# Nanobody mutations against an actinomycete acyltransferase

Target, an acyltransferase from Actinomycetes: MRLAQFIDLVDQDRYMAVVCRILSRAGVTVAGCPLWISPYVKWDIAYPGVITVGDRCVVSHDVVLLTHDFSLDRVAELKFGRSDREVVFRGPITIGDYAFIGQRAIVLPGVSIGPGSIVGAGSVVTRDVPAGILVAGNPARRISTTDEFWERRHERFVWQDRGTSRSSRGRYRLAQDGGDD

Starting nanobody, numbered sequentially rather than by an antibody scheme: QVQLVESGGGLVQAGDSLRVSCAGSGFTFRIYIMGWFRQAPGKEREFVASISSDGSTDYADSVRGRFTISRDNAESMMYLQMNSLKPEDTAVYYCAAGGAGSSLRIPRSLIVYWGQGTQVTVSS

A model of the two together, with the target as the first chain:
């Protein structure tokens, strides 16, 4: 991820090409050309092909994509006693074409993010998000369609050339994490 | 404003063919899984067929081999060609848009837009 960060400072297209190769080698299905994937996304890859990312999608900084869930193992131990075995759910994640996943969102195992949908920053997505729907919150709930969101809010947004942001998608906020994931 | 408008319904004889159409407007048609549902009098609305943005299709067992779904993303149109029609196919046919992931059987909770429906009546 550090090498990919430096490439982003120079050329976003080269950055994305490198990221997509790394993700494919790690077992992520890259079904097109994502527009932007942050180098700080946490990928929980339970098995090859468990996570699919679509064409022209955006996955923002510090998004967590979970494909394992061990939480019921604590319940199983209470119900049945100690065991050398454990219980786990492994579920796939699909990020649809043109989807936007906001900064620090958490996506749970088995969730499909529909094409053209928006996941608000800091959301915890526990259920599938339909195509063209804005969700937010913990747990994330439907706010509106993205068409309604455009009609309501687009005048607050400004047009600029791609790649003109001086903050370079959070490169100046990079902190060294001690974690292994 | 978003609209899904069905057309092409009517009264036909058993064994005939009929083509129904769905025109989408006011939204980005190509990103949705498009589908046909139907509702016979006194019954629940049921899945008939679906088609993904890349053209992959699925059909209910009762219509497989007789019905063909297609779409034209450039014109924001979806079609259902219904061959070898039976009296059991009599229903209001609804256009639907929705979906998430790769599942072509769009659960009702993942339907975002519905049309108003077109009546198809098949007499014996």
């Amino acid at each position: 991820m550090r090498l990919a960060q430096f490439i982003d400072l120079v050329d976003q297209d080269r950055y994305m090409a490198v990221v997509c190769r790394i993700l494919s080698r790690a077992g992520v299905t890259v079904a097109g050309c994502p527009l932007w994937i942050s180098p700080y996304v946490k990928w929980d890859i339970a098995y090859p092909g468990v996570i699919t990312v679509g064409d022209r999608c955006v996955v923002s900084h510090d998004v967590v994509l979970l494909t394992h869930d061990f939480s019921l193992d604590r319940v199983a131990e209470l119900k049945f006693g100690r065991s050398d075995r454990e219980v786990v759910f492994r579920g796939p994640i699909t990020i649809g074409d043109y989807a936007f996943i906001g900064q620090r969102a958490i996506v749970l195992p088995g969730v499909s993010i529909g094409p053209g949908s928006i996941v608000g920053a800091g959301s915890v997505v526990t259920r599938d998000v339909p195509a063209g729907i804005l969700v937010a919150g913990n747990p994330a709930r439907r706010i509106s369609t993205t068409d309604e969101f455009w009609e309501r809010r687009h005048e607050r947004f400004v047009w600029q050339d791609r790649g003109t942001s001086r903050s370079s998608r959070g490169r100046y906020r990079l902190a060294q994490d001690g974690g292994d994931d | 404003q978003v609209q899904l408008v069905e057309s092409g319904g009517g009264l036909v004889q058993a064994g005939d063919s009929l083509r129904v159409s769905c025109a989408g407007s006011g939204f980005t048609f190509r990103i949705y899984i498009m589908g046909w549902f139907r509702q016979a009098p006194g019954k629940e609305r049921e899945f008939v067929a679906s088609i993904s943005s890349d053209g992959s299709t699925d059909y209910a067992d009762s219509v497989r081999g007789r019905f063909t779904i297609s779409r034209d993303n450039a014109e924001s149109m979806m079609y259902l060609q219904m061959n070898s029609l039976k009296p059991e196919d009599t229903a209001v046919y609804y256009c639907a848009a929705g979906g998430a992931g790769s599942s072509l059987r769009i659960p009702r909770s993942l339907i975002v837009y519905w049309g108003q429906g077109t009546q198809v009546t098949v007499s014996s």

Every structure and effect on binding described here came from computer prediction, not laboratory measurement.

1. The F27V variant looked, in prediction, like a far better binder than the starting sequence. In the binder's CDR1, both phenylalanine and valine only grazed target Asp147. The gains lay elsewhere: binder Thr28 now hydrogen-bonded to Asp147 through backbone and side chain, and framework Val2 rested against target Glu148, although binder Tyr113 lost its bond to Asp147. Removing the ring may have let CDR1 settle closer. This candidate became the parent sequence.

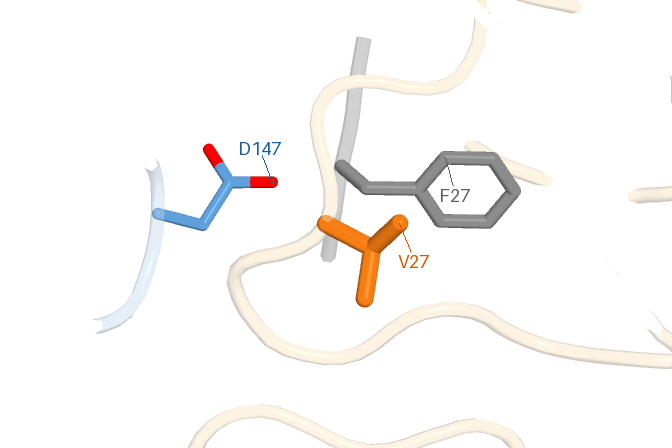
F27V beside target Asp147, with the old side chain in gray, the new in orange and the target in blue. Each close-up shows one of several predicted models, with close polar atoms joined by dashes; the discussion ignores those that don't recur across predictions.

2. With L110M and V112T, both in CDR3, the nanobody was predicted to associate more readily than the parent sequence. Leu110 had lain against target Pro130, while the longer methionine also reached Asp128. Thr112 kept valine's contact with target Ile133, added one with Thr145 and hydrogen-bonded to the Ala131 backbone, plausibly because threonine offers a hydroxyl on a valine-like shape. Binder Tyr113 also regained its bond to Asp147. Neither mutation was tested alone, and both were carried forward.

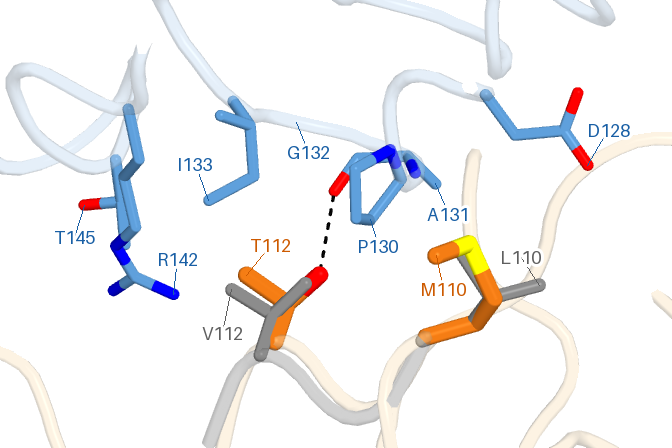
V112T and L110M near target Asp128, Pro130, Ala131, Ile133 and Thr145.

3. R30W was tried next, and modelled binding held steady. Arg30, in CDR1, had both leaned on and hydrogen-bonded to target Tyr98. Tryptophan kept only the packing, and binder Tyr113 let go of Asp147. Contact between the aromatic rings may have offset the lost bonds. The parent sequence stayed unchanged.

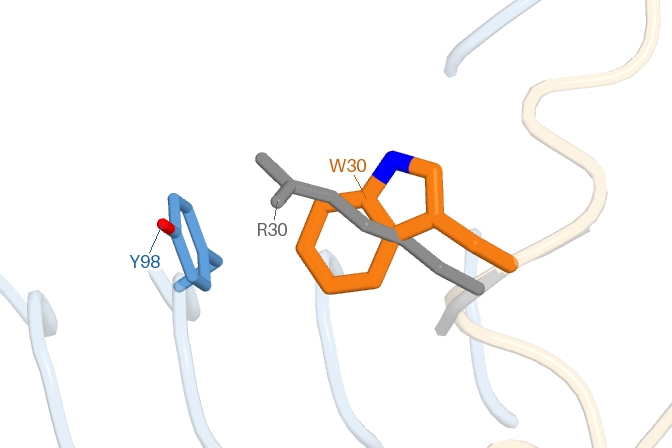
R30W beside target Tyr98.

4. Y32L appeared highly detrimental to predicted binding. The CDR1 tyrosine had covered target Ala131 and Gly132, and with leucine there was no reliable placement of the nanobody. Such small target residues leave backbone exposed, which a flat ring probably covers better than a branched side chain. Tyr32 was retained.

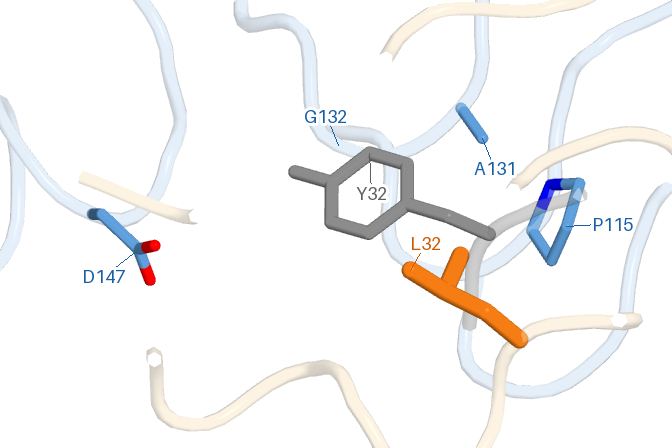
Y32L near target Pro115, Ala131, Gly132 and Asp147.

5. The Y113R variant looked like a far worse binder than the parent sequence in the model. Tyr113, at the end of CDR3, had packed against target Thr145 and hydrogen-bonded to it and to Asp147. Arginine might seem suited to the nearby acidic residues, yet no dependable complex emerged, suggesting that charge could not replace the ring's fit. The mutation was dropped.

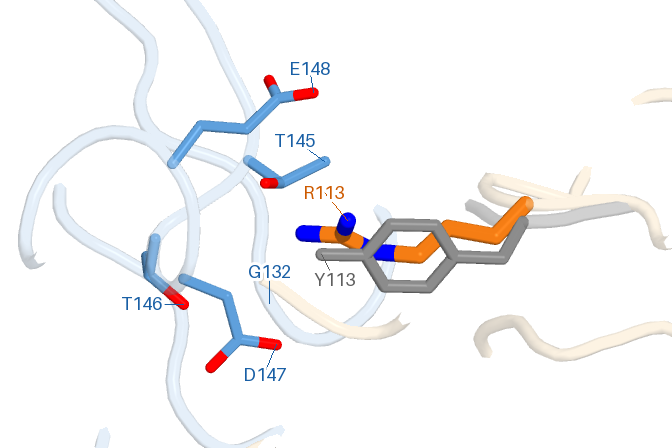
Y113R overlaid on the parent's pose, near target Thr145, Asp147 and Glu148.

6. The candidate combining R30W, S53R and A100G was predicted to associate more readily than the parent sequence. In CDR2, Ser53 had made no lasting contact, whereas arginine formed a salt bridge with target Asp97 and lay against Pro115. In CDR3, Ala100 had only brushed target Ser112, Gly114, Val129 and Pro130, while glycine hydrogen-bonded to Ser112 through its backbone. Trp30 again packed on Tyr98 without arginine's hydrogen bond, and the binder lost the contacts of Ile31 with Pro115 and Tyr113 with Asp147. Since R30W alone had been neutral, the gain probably came from one or both of the other mutations. All three entered the parent sequence.

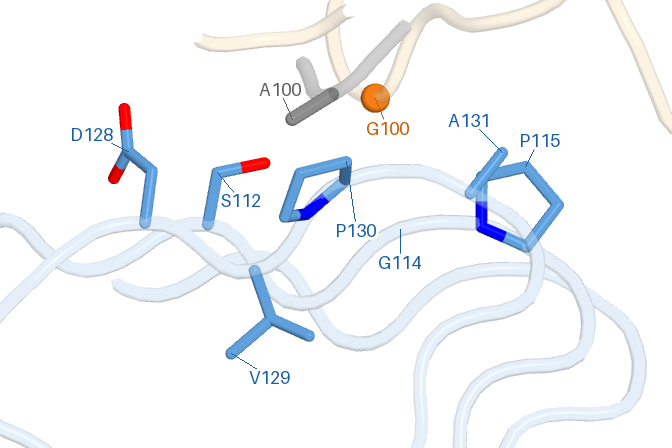
A100G among target Ser112, Gly114, Asp128, Val129 and Pro130.

7. When S109V and Y113Q were tried in CDR3, modelled binding dropped sharply. The nanobody adopted a different pose, in which Val109 met target Thr52, whereas serine had skimmed Pro130. Gln113 found no stable partner in place of tyrosine's packing and hydrogen bond with target Thr145. The result with Y113R made the missing ring the likelier cause, though S109V may have contributed. Neither was kept.

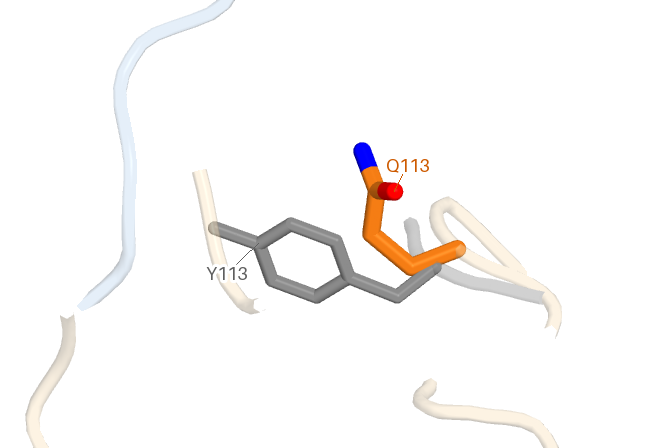
Y113Q with the parent overlaid on the variant's pose, and no target residue near enough to draw.

8. Y32R appeared severely detrimental to computed binding. With arginine replacing the ring that lay over target Ala131 and Gly132, the model could not place the nanobody with confidence. As with leucine, the likely problem was the loss of a flat covering surface, here with the added cost of a charge on an uncharged patch. Tyr32 stayed.

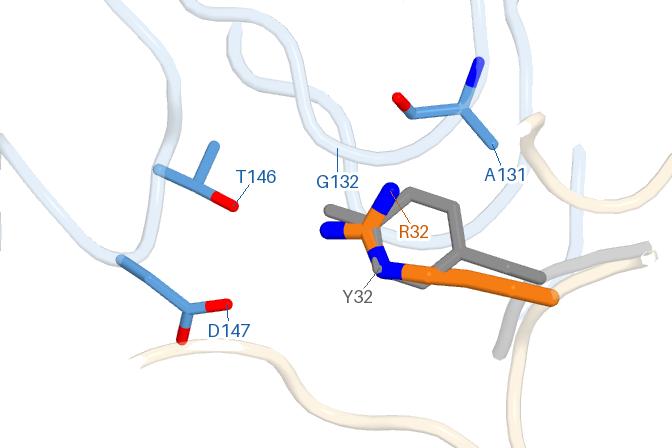
Y32R overlaid on the parent's pose, near target Ala131, Gly132, Thr146 and Asp147.

9. The G99A variant was predicted to be a far worse binder than the parent sequence. Gly99, in CDR3, had made a backbone-to-backbone hydrogen bond with target Ala131, and alanine yielded no trustworthy pose. Even a methyl group may have prevented that close approach, or the loop may have needed backbone angles that favor glycine. The mutation was set aside.

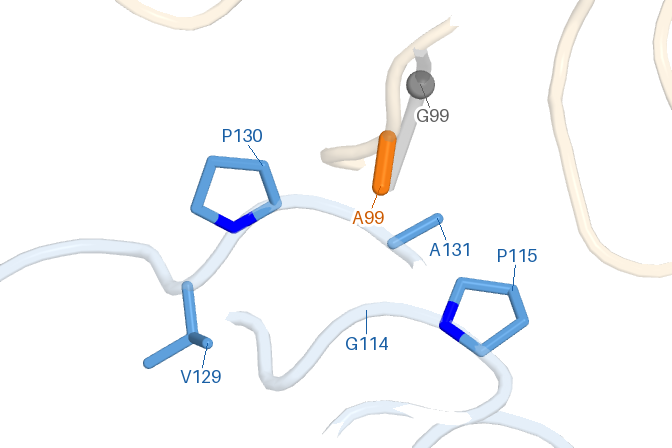
G99A near target Gly114, Pro115, Val129, Pro130 and Ala131.

10. Carrying R53H and G100H, the nanobody was expected to associate far less readily than the parent sequence. His53, shorter than arginine and mostly uncharged, lost the salt bridge to target Asp97 and the contact with Pro115. His100 replaced glycine's backbone bond with hydrogen bonds to target Ser112 and Asp128, and packed against the latter. Binder Tyr113 regained Asp147, but Val2 left Glu148 and Thr112 left Thr145. The new bonds apparently did not repay these losses, and neither mutation was kept.

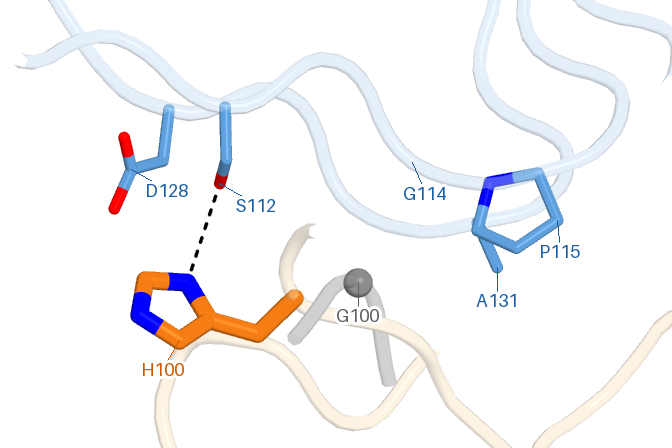
G100H near target Ser112, Gly114, Pro115 and Asp128.

11. Y32R, G100V and I111V were tried together, and binding fell steeply in the model, with no credible pose. In the parent sequence, Tyr32 covered target Ala131 and Gly132, Gly100 bonded to Ser112, and CDR3 Ile111 lightly touched Arg142. Y32R alone had already produced such a result, so little could be learned about either valine. The candidate was discarded.

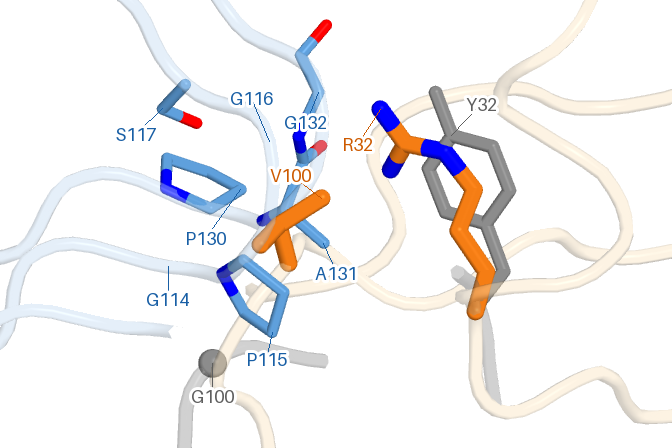
G100V and Y32R overlaid on the parent's pose, near target Gly114, Pro115, Pro130, Ala131 and Gly132.

12. R53H, G100M and T112L together appeared very harmful to predicted binding, and no convincing complex formed. They removed the arginine paired with target Asp97, put a long side chain where glycine approached Ser112, and took away the hydroxyl that bonded to the Ala131 backbone. Any of these could have mattered, and none was adopted.

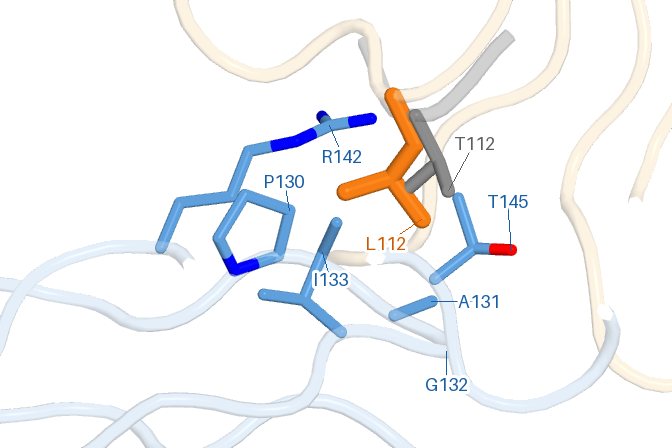
T112L overlaid on the parent's pose, near target Ala131, Ile133, Arg142 and Thr145.

13. The variant with V27N, Y32K and M110Y looked, by computation, like a far worse binder than the parent sequence. Its position on the target was unresolved. Val27 had only grazed target Asp147, while Met110 had rested on Asp128 and Pro130. Earlier results made the loss of the Tyr32 ring over Ala131 and Gly132 the leading suspect, leaving the other mutations hard to judge. The parent sequence was retained.

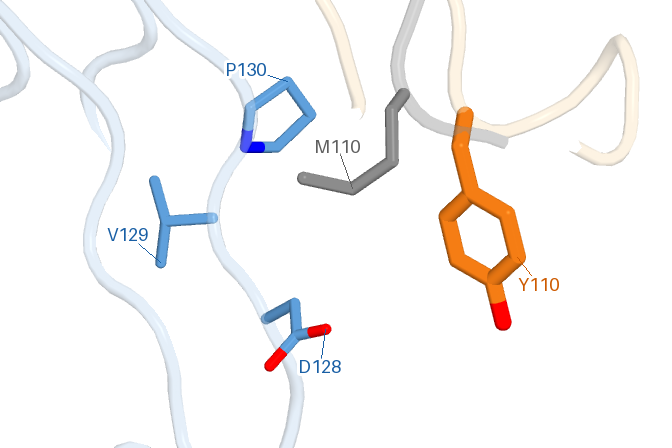
M110Y overlaid on the parent's pose, beside target Asp128, Val129 and Pro130.

14. With R53E and G98Y, the nanobody was predicted to associate much less readily than the parent sequence, and no reliable pose was found. Glutamate put a negative charge where arginine had paired with target Asp97, which would be expected to repel. Tyrosine added bulk at CDR3 Gly98, which had just brushed target Ala131 and adjoined the closely fitted Gly99. The effects could not be separated, and both mutations were dropped.

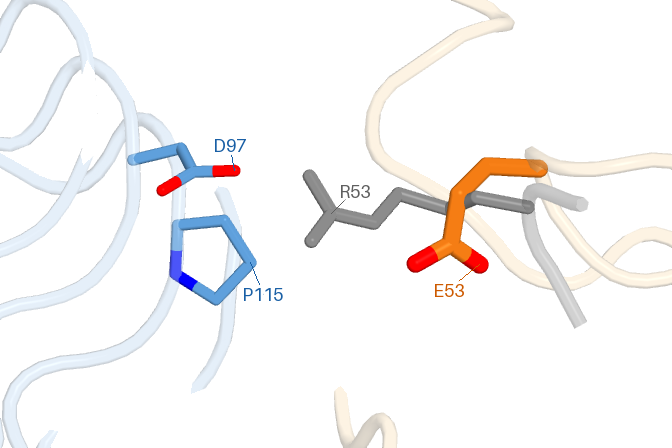
R53E beside target Asp97 and Pro115.

15. T28Q, I111F and T112I were tried next, and modelled binding fell heavily, leaving no dependable placement. Thr28 had hydrogen-bonded to target Asp147, and the longer glutamine may have fitted poorly. Isoleucine could not reproduce the side-chain bond from Thr112 to target Ala131, and phenylalanine enlarged a residue that had scarcely met Arg142. No single cause could be assigned, and the parent sequence stood.

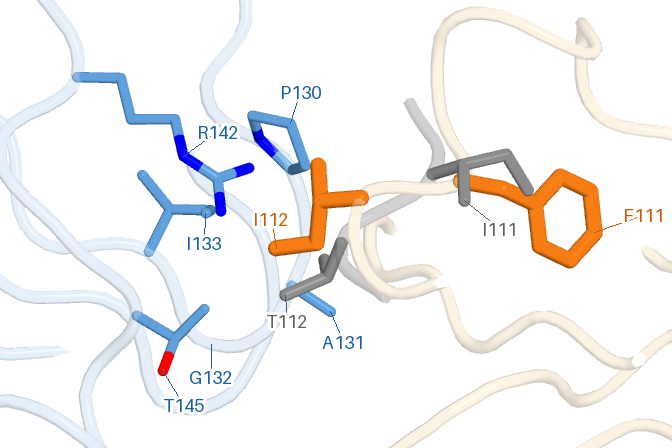
T112I and I111F overlaid on the parent's pose, near target Ala131, Ile133, Arg142 and Thr145.

16. G26S, Y32F and G99S appeared strongly detrimental to predicted binding, with no well-defined complex. CDR1 Gly26 had made only glancing contact with target Asp147. Phenylalanine preserved the ring that had covered Ala131 and Gly132, but serine added a side chain at binder position 99, where even alanine had been costly. G99S could therefore explain the result, leaving open whether Tyr32 needed its hydroxyl. None was kept.

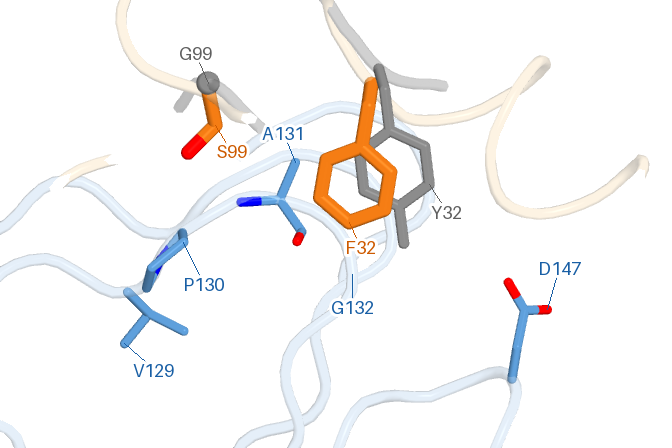
Y32F and G99S overlaid on the parent's pose, near target Pro130, Ala131, Gly132 and Asp147.

17. The variant with V27Y and T28N was modelled as a far worse binder than the parent sequence. Tyr27 gained a hydrogen bond to target Asp147, but Asn28 only grazed that residue, losing threonine's backbone and side-chain bonds. Binder Val2 left Glu148 and Thr112 left Thr145, although Ile31 returned to Pro115 and Tyr113 to Asp147. This largely reversed the contact changes seen with F27V, suggesting that a ring at position 27 displaced CDR1, though T28N may have shared responsibility. Neither was carried forward.

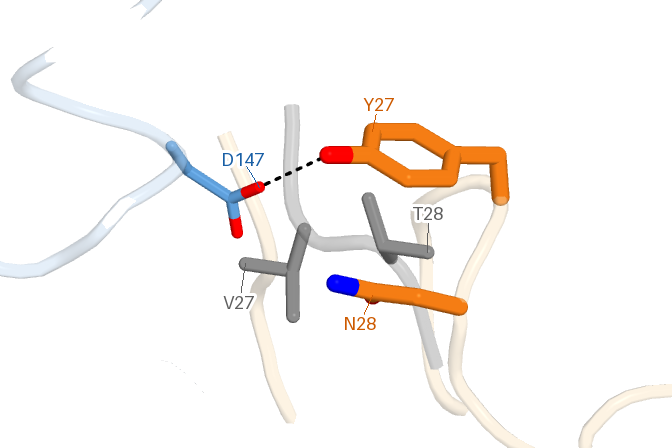
T28N and V27Y beside target Asp147.

The best design was candidate 6, carrying F27V, R30W, S53R, L110M, V112T and A100G. It had a confidently modelled interface and was predicted to bind far better than the starting nanobody.

Final sequence: QVQLVESGGGLVQAGDSLRVSCAGSGVTFWIYIMGWFRQAPGKEREFVASISRDGSTDYADSVRGRFTISRDNAESMMYLQMNSLKPEDTAVYYCAAGGGGSSLRIPRSMITYWGQGTQVTVSS

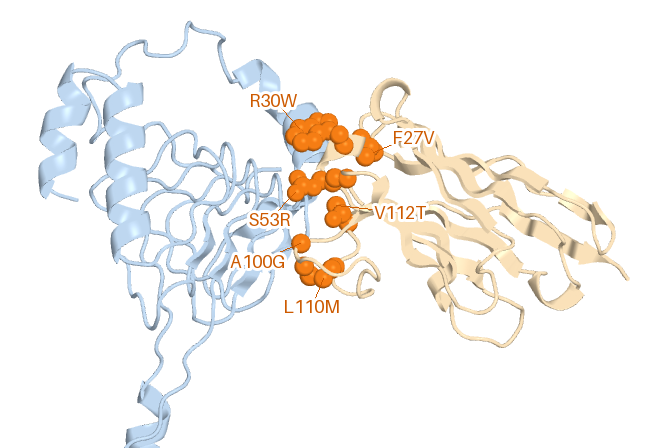
The final complex, with the target in pale blue, the binder in pale orange and side chains differing from the start as orange spheres.

The predictions favored a binder that fitted closely around target Ala131 and Gly132, with the Tyr32 ring over them, Gly99 bonded backbone to backbone, and the Thr112 hydroxyl reaching Ala131. They also favored Tyr113 against target Thr145, and a compact Val27 beside a Thr28 that bonded to Asp147, with Val2 resting on Asp147 and Glu148. Support for Arg53 opposite target Asp97, Gly100 at Ser112 and Met110 over Asp128 and Pro130 came only from combined mutations, as did that for Thr112. Against target Tyr98, binder position 30 accepted either arginine or tryptophan.

The predictions argued against losing the ring at binder position 32 or 113, adding a side chain at 99, or placing a ring at 27. More tentatively, they disfavored bulk at 98 or 100, larger nonpolar residues at 112, and giving up the positive charge at 53. New hydrogen bonds did not ensure better predicted binding when established contacts were lost with them.